# Editing an antibody Fv against a SAM domain

The target is a SAM domain-containing protein from Eumetazoa, and the sequence used here may cover just one domain of it. The site is a mostly helical surface with a short loop, offering a mix of charged side chains, hydrophobic patches and exposed backbone.

Target sequence: MASSGSDMSFWIGFFKEAGIPAGDAANYAVTFSDNRITRSMLLDLNKEYLNDMGITILGDVIAILKHSKTVFNQVPE

Starting Fv: VH: DVKLQESGGGLVQPGGSLKLSCAASGFTFSSFSMSWVRQTPEKRLEWVAYIAKGFGRTYYPDTVKGRFTISRDNAKNTLYLQMNSLKEDTAMYYCARVSRLSPYSTLMDVWGAGTTVTVSS VL: DIQMTQSPSSLSASLGGKVTITCKASQDLYELIAWYQHKPGKGPRLLIHYHSNLQPGIPSRFSGSGSGRDYSFSISNLEPEDIATYYCLQEAADDTFGGGTKLEIK

Predicted starting complex, target first:
Amino acid sequence: MASSGSDMSFWIGFFKEAGIPAGDAANYAVTFSDNRITRSMLLDLNKEYLNDMGITILGDVIAILKHSKTVFNQVPE
Amino acid sequence: DVKLQESGGGLVQPGGSLKLSCAASGFTFSSFSMSWVRQTPEKRLEWVAYIAKGFGRTYYPDTVKGRFTISRDNAKNTLYLQMNSLKEDTAMYYCARVSRLSPYSTLMDVWGAGTTVTVSS
Amino acid sequence: DIQMTQSPSSLSASLGGKVTITCKASQDLYELIAWYQHKPGKGPRLLIHYHSNLQPGIPSRFSGSGSGRDYSFSISNLEPEDIATYYCLQEAADDTFGGGTKLEIK
Repeated sequence: MASSGSDMSFWIGFFKEAGIPAGDAANYAVTFSDNRITRSMLLDLNKEYLNDMGITILGDVIAILKHSKTVFNQVPE
Repeated sequence: DVKLQESGGGLVQPGGSLKLSCAASGFTFSSFSMSWVRQTPEKRLEWVAYIAKGFGRTYYPDTVKGRFTISRDNAKNTLYLQMNSLKEDTAMYYCARVSRLSPYSTLMDVWGAGTTVTVSS
Repeated sequence: DIQMTQSPSSLSASLGGKVTITCKASQDLYELIAWYQHKPGKGPRLLIHYHSNLQPGIPSRFSGSGSGRDYSFSISNLEPEDIATYYCLQEAADDTFGGGTKLEIK
């Protein structure tokens, strides 16, 4: 596994907040980490990129894309 | 004040059904995911249902999947747990709010006082 | 499912003392663990999340630490109000709780 513990904990939390089931959230977190997706890329995500990463359940794709906009619009400290 | 109040517990026979309610106040109910957690007579805590905010996908552990249904009525600020085919389900049932305060985890930061379900013949 | 082994199941300590409770997980939690206090007649109260972060209003005599699969929770300067059962909760997958630790003050 190339991803760090803090990357994993961030992505697990991200997917759970998007409404993804906890078991799938952990798997999606591995996928994002393995594909080197970073927080700065959240507005660049689209259906095609998610599908390329094997995330194809339409409800999950919609939830992830909506949540990506919410997280990106949060003001950093 | 943020408050959750469960109701609807009682005595029920094996194979029976019961519907629990949880009234929420003091926060924007529709903005929060919600869970049900139970404490068994052995004092173990077990998560039993989760519903996401909004139009809310639902999730269950295998022990209750197919028998329990979590639902919500955002207009009434109320969470529900429909429990069918009751068997080894005697417990205190808690309603809990899932916080979104941390990007590292989702938290059950507000809990009710619980309602008791007893399954006996 | 992630199995959580919480130790000890009960303990007794003196006022003003310090106690430590441990949780060991069957796999890495990535620090996604919380600690709850539970008193009879009330719902559980969240004390600590993300292994060491105190919730607002929780006294600093409560603390948490750990990484990987091994986590600890401590209460220093024990007060009578700390009589309760304490639970860890892992949040890395479907939520599972440790078996609980009943704390008594002698």

Every structure and binding outcome below is a computed prediction, and none has been measured in an experiment. Numbering runs sequentially along each chain and follows no antibody scheme.

In the starting model, heavy-chain Lys53 and Arg57 form salt bridges with target Glu17 and Asp60, respectively, while heavy-chain Tyr59 meets the target loop at Gly19 and Pro21. CDR-H3 lies against target Ser9, Phe10, Lys16 and Glu17. The light chain covers target Met8, Ser9 and Ile12 and also reaches Lys16. Each round edits the best design so far, called the baseline.

## 1. Heavy-chain positions 103 and 104

Changing heavy-chain proline 103 to isoleucine and tyrosine 104 to asparagine, both in CDR-H3, is predicted to weaken binding. In the baseline, both residues rest on target Phe10, and the tyrosine also covers Ser9. The variant has no reliable pose, so its contacts are unknown. Losing the proline's rigidity or the tyrosine's broad ring could be responsible, but the round cannot separate them. Neither edit is kept.

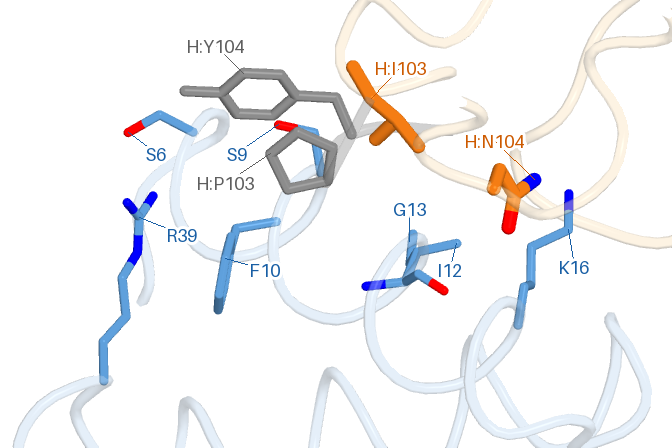
Heavy-chain proline 103 to isoleucine and tyrosine 104 to asparagine, laid onto the baseline pose, with old side chains in gray, new ones in orange and target residues, including Ser9 and Phe10, in blue. Throughout, dashed lines are the polar contacts of just the one model drawn; some don't hold up in repeat predictions, and the text doesn't count them.

## 2. Light-chain position 29

The edit of light-chain leucine 29 to isoleucine leaves predicted binding about the same. Neither isomer makes lasting contact with the target from this CDR-L1 position, which probably explains why moving the branch point matters little. The baseline stands.

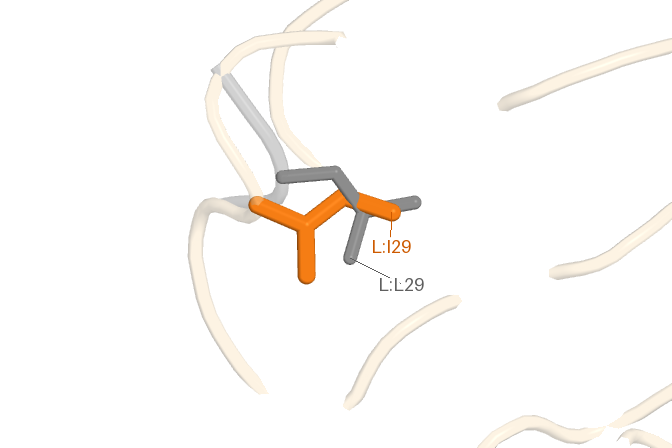
Light-chain leucine 29 to isoleucine, with no target residue near enough to draw.

## 3. Heavy-chain position 100

Changing heavy-chain arginine 100 to lysine is predicted to impair binding. The CDR-H3 arginine lies against target Glu17, whereas the lysine variant cannot be placed with confidence. Both side chains are positive, so charge alone seems insufficient. Arginine's longer reach and flat guanidinium group may suit this spot better, and it stays.

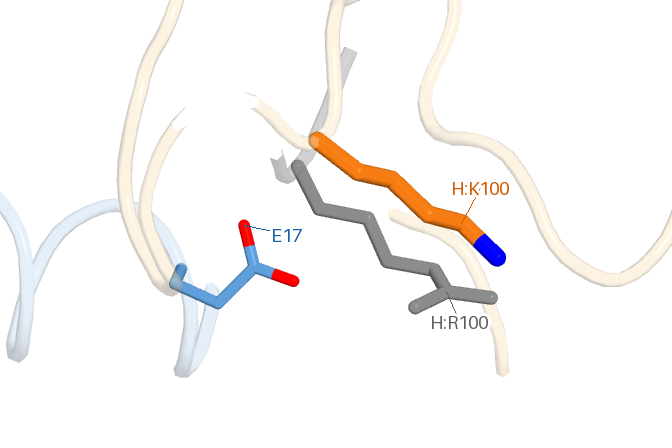
Heavy-chain arginine 100 to lysine, laid onto the baseline pose beside target Glu17.

## 4. Heavy-chain position 54 and light-chain position 93

This round changes heavy-chain glycine 54 to tyrosine and light-chain alanine 93 to glycine, and the variant is predicted to bind far more tightly. Heavy-chain Gly54, in CDR-H2, has no stable contact. The tyrosine settles against target Ala18, Lys66 and His67 and hydrogen-bonds to the histidine. Light-chain position 93, in CDR-L3, only grazes target Lys16 and Ala22 before and after.

Other heavy-chain residues also gain: Phe55 meets target Lys66, Arg57 bonds to the backbone of target Gly59, and Tyr104 reaches target Ser6. The new tyrosine looks like the main contributor, since it covers previously unused surface, but the paired edits leave that unproven. Both enter the baseline.

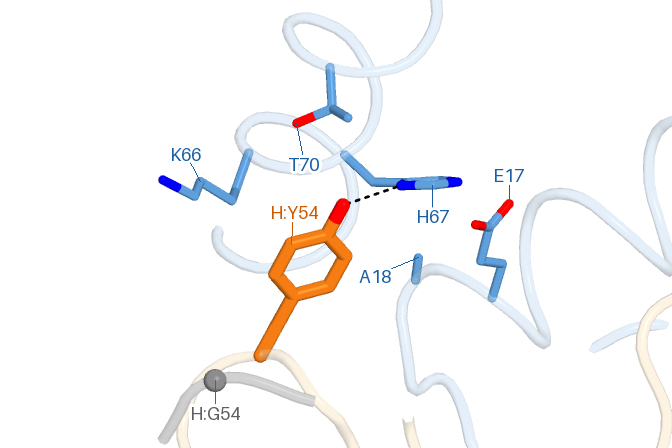
Heavy-chain glycine 54 to tyrosine near target Ala18, Lys66 and His67, with the old binder laid onto the new pose.

## 5. Heavy-chain positions 52 and 104

Editing heavy-chain alanine 52 to tyrosine and tyrosine 104 to threonine gives a design that ranks about level with the baseline. In CDR-H2, the alanine only brushes target Gly19, while Tyr52 lies along Glu17, Ala18 and Gly19 and hydrogen-bonds to their backbone. In CDR-H3, the smaller Thr104 keeps target Ser9 but gives up Ser6 and Phe10.

Heavy-chain Tyr50 also loses its bond to the backbone of target Lys16, and heavy-chain Lys53 and Tyr54 lose their packing against target Glu17 and Ala18, respectively. Gains and losses may cancel. Neither edit is carried forward.

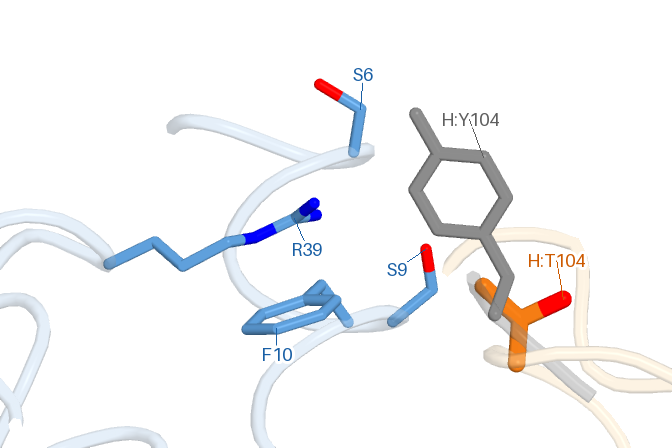
Heavy-chain tyrosine 104 to threonine, with target Ser6, Ser9, Phe10 and Arg39.

## 6. Heavy-chain position 103

Changing heavy-chain proline 103 to glutamate is predicted to strengthen binding. In this baseline the proline makes only marginal contact with target Phe10 and Arg39. The glutamate just skims Phe10, and heavy-chain Thr106 loses a hydrogen bond to the backbone of target Gly13, so the contacts do not explain the gain. Attraction between the new negative charge and nearby Arg39 is one possibility. Glu103 joins the baseline.

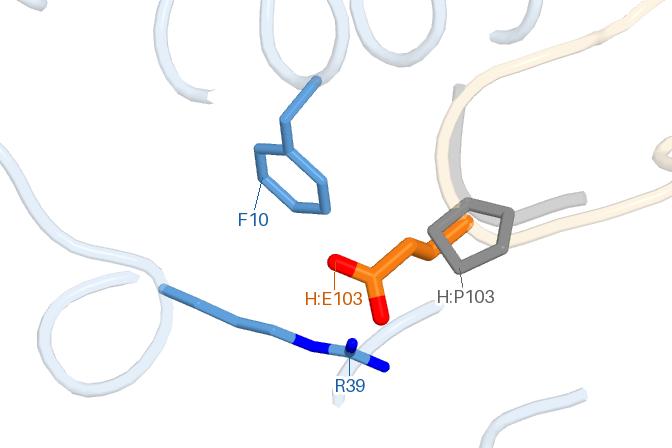
Heavy-chain proline 103 to glutamate beside target Phe10 and Arg39.

## 7. Heavy-chain position 106

With the edit of heavy-chain threonine 106 to valine, the design is expected to be a much weaker binder. The CDR-H3 threonine sits against target Glu17. Valine instead meets Gly13 and Lys16, bonding to the lysine through its own backbone. Meanwhile heavy-chain Tyr50 loses its bond to the target Lys16 backbone, and heavy-chain Lys53 and Phe55 no longer pack against target Glu17 and Lys66. Replacing a hydroxyl with a methyl may shift how this baseline sits on the target, at a cost to CDR-H2. Threonine is retained.

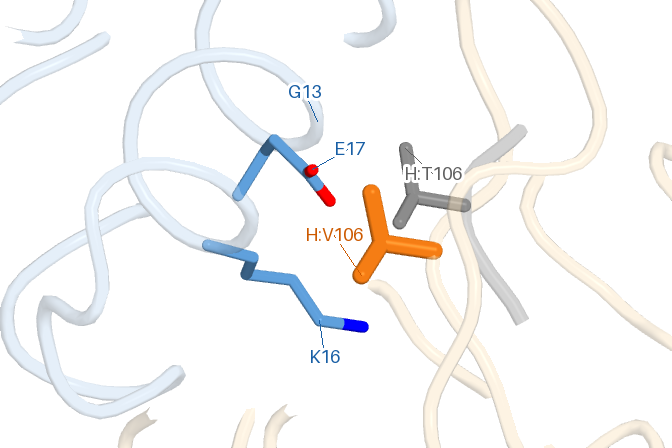
Heavy-chain threonine 106 to valine, with target Gly13, Lys16 and Glu17.

## 8. Light-chain position 50

Changing light-chain tyrosine 50 to leucine makes little difference to predicted binding. The CDR-L2 tyrosine rests on target Ser9, which leucine hardly reaches. Heavy-chain Tyr104 and light-chain Tyr30 also lose contacts with that serine, and heavy-chain Arg100 loses its packing against target Glu17. Heavy-chain Arg57 gains a bond to the target Gly19 backbone, which may partly compensate. The baseline is unchanged.

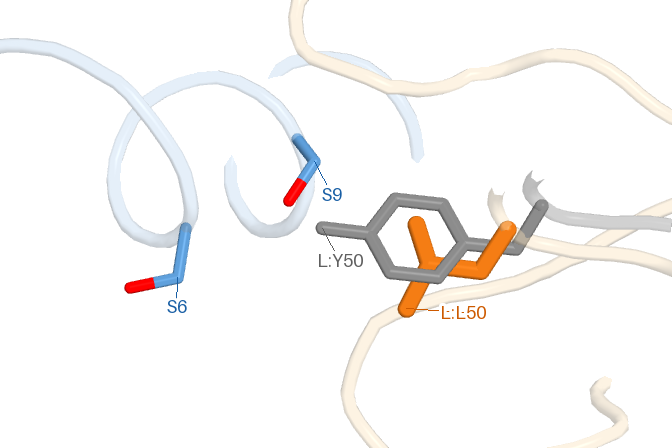
Light-chain tyrosine 50 to leucine near target Ser6 and Ser9.

## 9. Heavy-chain position 54

The edit of heavy-chain tyrosine 54 to phenylalanine is predicted to weaken binding sharply. In the baseline, the tyrosine lies against target Ala18, Lys66 and His67 and hydrogen-bonds to His67 and Thr70. The variant yields no trustworthy pose. Only the hydroxyl is removed, which suggests that its polar bonds hold the ring in place and that an aromatic surface alone is not enough. Tyrosine stays.

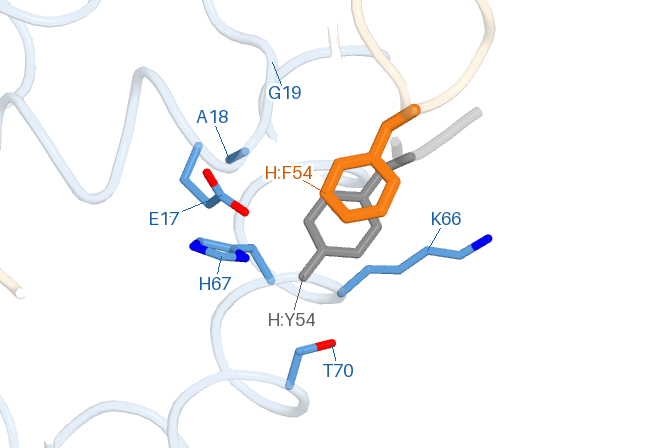
Heavy-chain tyrosine 54 to phenylalanine among target residues including Ala18, Lys66, His67 and Thr70.

## 10. Light-chain position 91

Changing light-chain glutamate 91 to threonine is predicted to improve binding. Both residues hydrogen-bond to target Lys16 through the CDR-L3 backbone, so the direct contact is the same. Elsewhere, heavy-chain Arg57 gains a bond to the target Gly19 backbone, and light-chain Tyr50 recovers the bond to target Ser9 seen in the starting model. A smaller, neutral side chain may let the surrounding loops settle more favorably. This variant becomes the baseline.

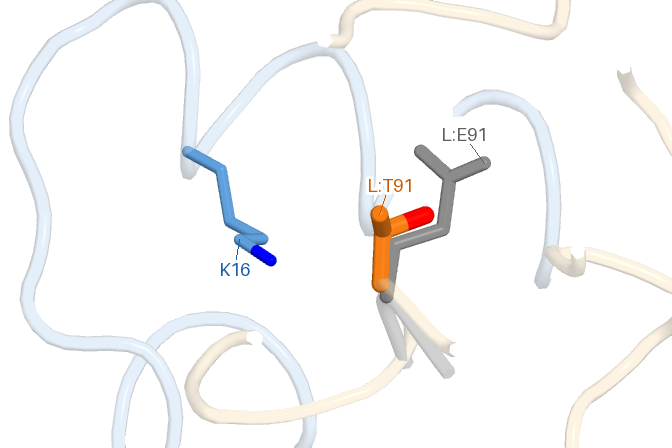
Light-chain glutamate 91 to threonine beside target Lys16.

## 11. Light-chain position 94

After the edit of light-chain aspartate 94 to glutamate, the design ranks about the same. Either acid makes only glancing contact with target Ala22. This part of CDR-L3 appears to lie at the rim of the interface, where extra length finds no new partner. The edit is dropped.

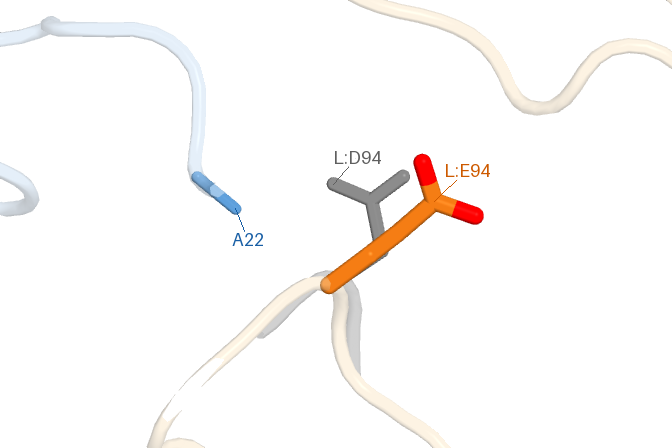
Light-chain aspartate 94 to glutamate near target Ala22.

## 12. Heavy-chain position 53

Changing heavy-chain lysine 53 to leucine leaves expected binding essentially unchanged. The CDR-H2 lysine both leans on target Glu17 and forms a salt bridge with it, while leucine keeps only the packing. The bridge may bring little net benefit, as is common when charges must shed water to pair. Lysine remains in the baseline.

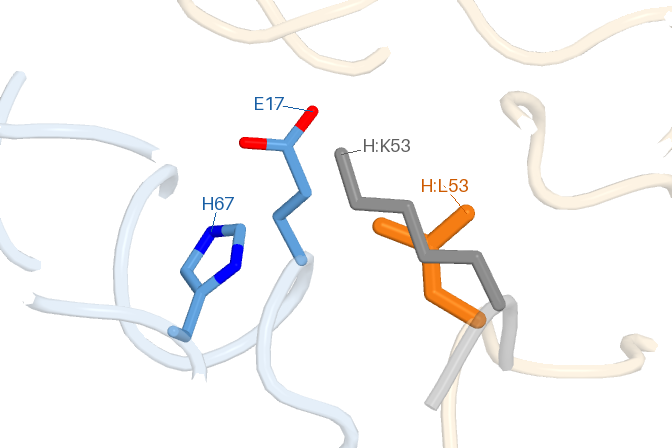
Heavy-chain lysine 53 to leucine, with target Glu17 and His67.

## 13. Heavy-chain position 104 and light-chain position 30

This round takes heavy-chain tyrosine 104 to tryptophan and light-chain tyrosine 30 to lysine, and the design ranks far lower. Tryptophan keeps target Ser9 and Phe10 but trades Ser6 for Gly5. In CDR-L1, the tyrosine covers target Met8 and Ile12, whereas lysine keeps Met8, loses Ile12 and bonds to Ser9 through its own backbone. Light-chain Tyr50 loses its bond to that serine.

A charge beside a hydrophobic patch could be costly, as could a bulkier ring in CDR-H3, and neither is tested alone. Both edits are discarded.

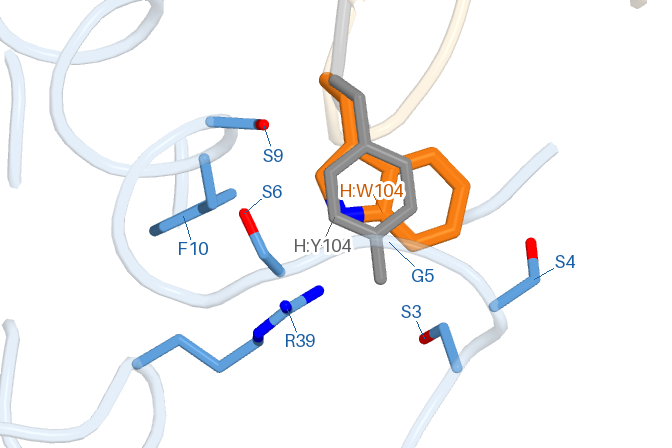
Heavy-chain tyrosine 104 to tryptophan near target residues including Gly5, Ser6, Ser9 and Phe10.

## 14. Heavy-chain position 98

Editing heavy-chain valine 98 to isoleucine has no clear effect on predicted binding. Neither residue consistently touches the target from the base of CDR-H3, so the extra carbon seems to be tolerated without helping. Valine is kept.

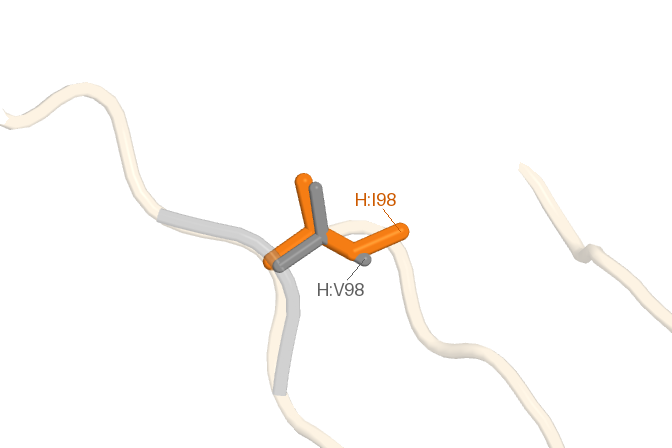
Heavy-chain valine 98 to isoleucine, with the target too distant to be drawn.

## 15. Heavy-chain position 106

The edit of heavy-chain threonine 106 to valine recurs on the current baseline, and this time predicted binding holds about steady. The side chain again leaves target Glu17 for Gly13. Heavy-chain Glu103 gains packing against target Arg39, and light-chain Tyr50 loses its bond to target Ser9, but the CDR-H2 losses of round 7 do not appear.

The two baselines differ only at light-chain position 91. Threonine there may make the interface more forgiving, or the difference may reflect variability in the predictions. Either way, the hydroxyl at heavy-chain position 106 does not look indispensable. The edit is not adopted.

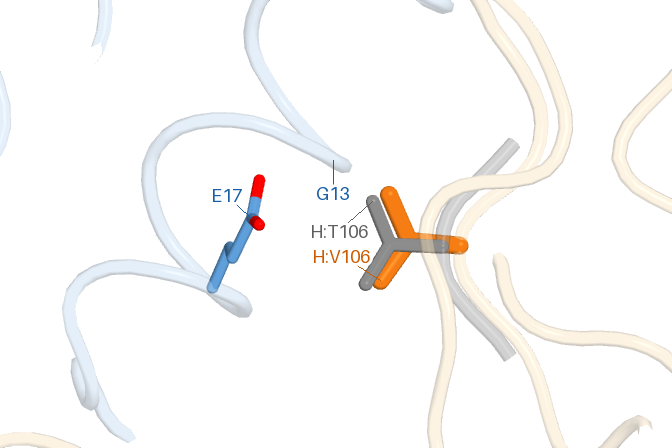
Heavy-chain threonine 106 to valine beside target Gly13 and Glu17.

## 16. Light-chain position 95

Changing light-chain aspartate 95 to tyrosine is predicted to impair binding greatly. The CDR-L3 aspartate forms a salt bridge with target Lys16, which the tyrosine scarcely contacts. A new hydrogen bond from heavy-chain Arg100 to target Gln74 does not make up the difference. Losing the charge pair is the likely cause, though the ring's bulk may add to it. Aspartate stays.

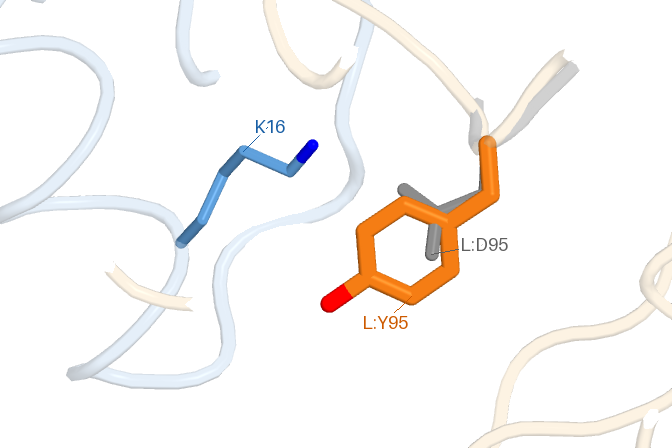
Light-chain aspartate 95 to tyrosine beside target Lys16.

## The final design

The best design is the baseline set in round 10, which ranks far higher than the start. It carries heavy-chain glycine 54 to tyrosine and proline 103 to glutamate, with light-chain glutamate 91 to threonine and alanine 93 to glycine.

Final Fv: VH: DVKLQESGGGLVQPGGSLKLSCAASGFTFSSFSMSWVRQTPEKRLEWVAYIAKYFGRTYYPDTVKGRFTISRDNAKNTLYLQMNSLKEDTAMYYCARVSRLSEYSTLMDVWGAGTTVTVSS VL: DIQMTQSPSSLSASLGGKVTITCKASQDLYELIAWYQHKPGKGPRLLIHYHSNLQPGIPSRFSGSGSGRDYSFSISNLEPEDIATYYCLQTAGDDTFGGGTKLEIK

Its interface is predicted with confidence. In this model heavy-chain Glu103 forms a salt bridge with target Arg39, supporting the electrostatic reading of round 6, and the backbone of light-chain Gly93 hydrogen-bonds to target Lys16.

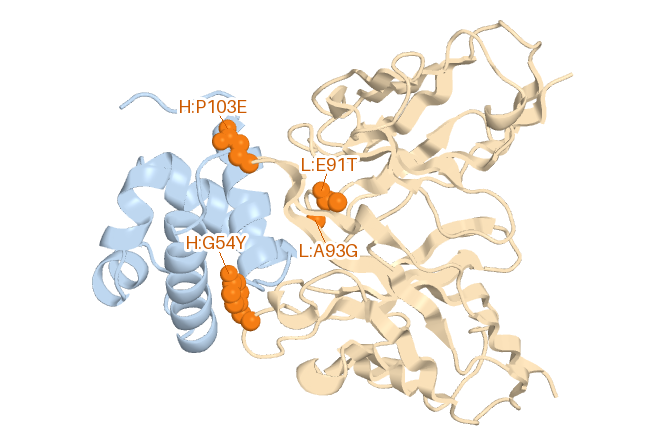
The whole final complex, with the target in pale blue, the binder in pale orange and side chains that differ from the start as orange spheres.

## What this target wants from a binder

The predictions favor a ring with a hydrogen-bonding tip at heavy-chain position 54, where tyrosine reaches target His67 and Thr70. Its untested heavy-chain neighbors extend the interface: Phe55 covers target Ile62, Ala63 and Lys66, Arg57 pairs with target Asp60, and Tyr50 and Tyr59 bond to the target backbone.

They also favor particular charge partners: light-chain Asp95 for target Lys16, heavy-chain Glu103 for target Arg39, and heavy-chain Arg100 for target Glu17. At light-chain position 91, where the backbone makes the contact, neutral threonine is preferred to glutamate. Heavy-chain Tyr104 and light-chain Tyr30 cover the helix bearing target Met8, Phe10 and Ile12, though their individual contributions are unresolved.

The predictions argue against removing the hydroxyl of heavy-chain Tyr54, replacing heavy-chain Arg100 with lysine, putting tyrosine in place of light-chain Asp95, or combining heavy-chain Trp104 with light-chain Lys30. Heavy-chain Ile103 with Asn104 is also disfavored, and threonine is the safer choice at heavy-chain position 106. Conservative swaps at or beyond the rim bring no predicted gain.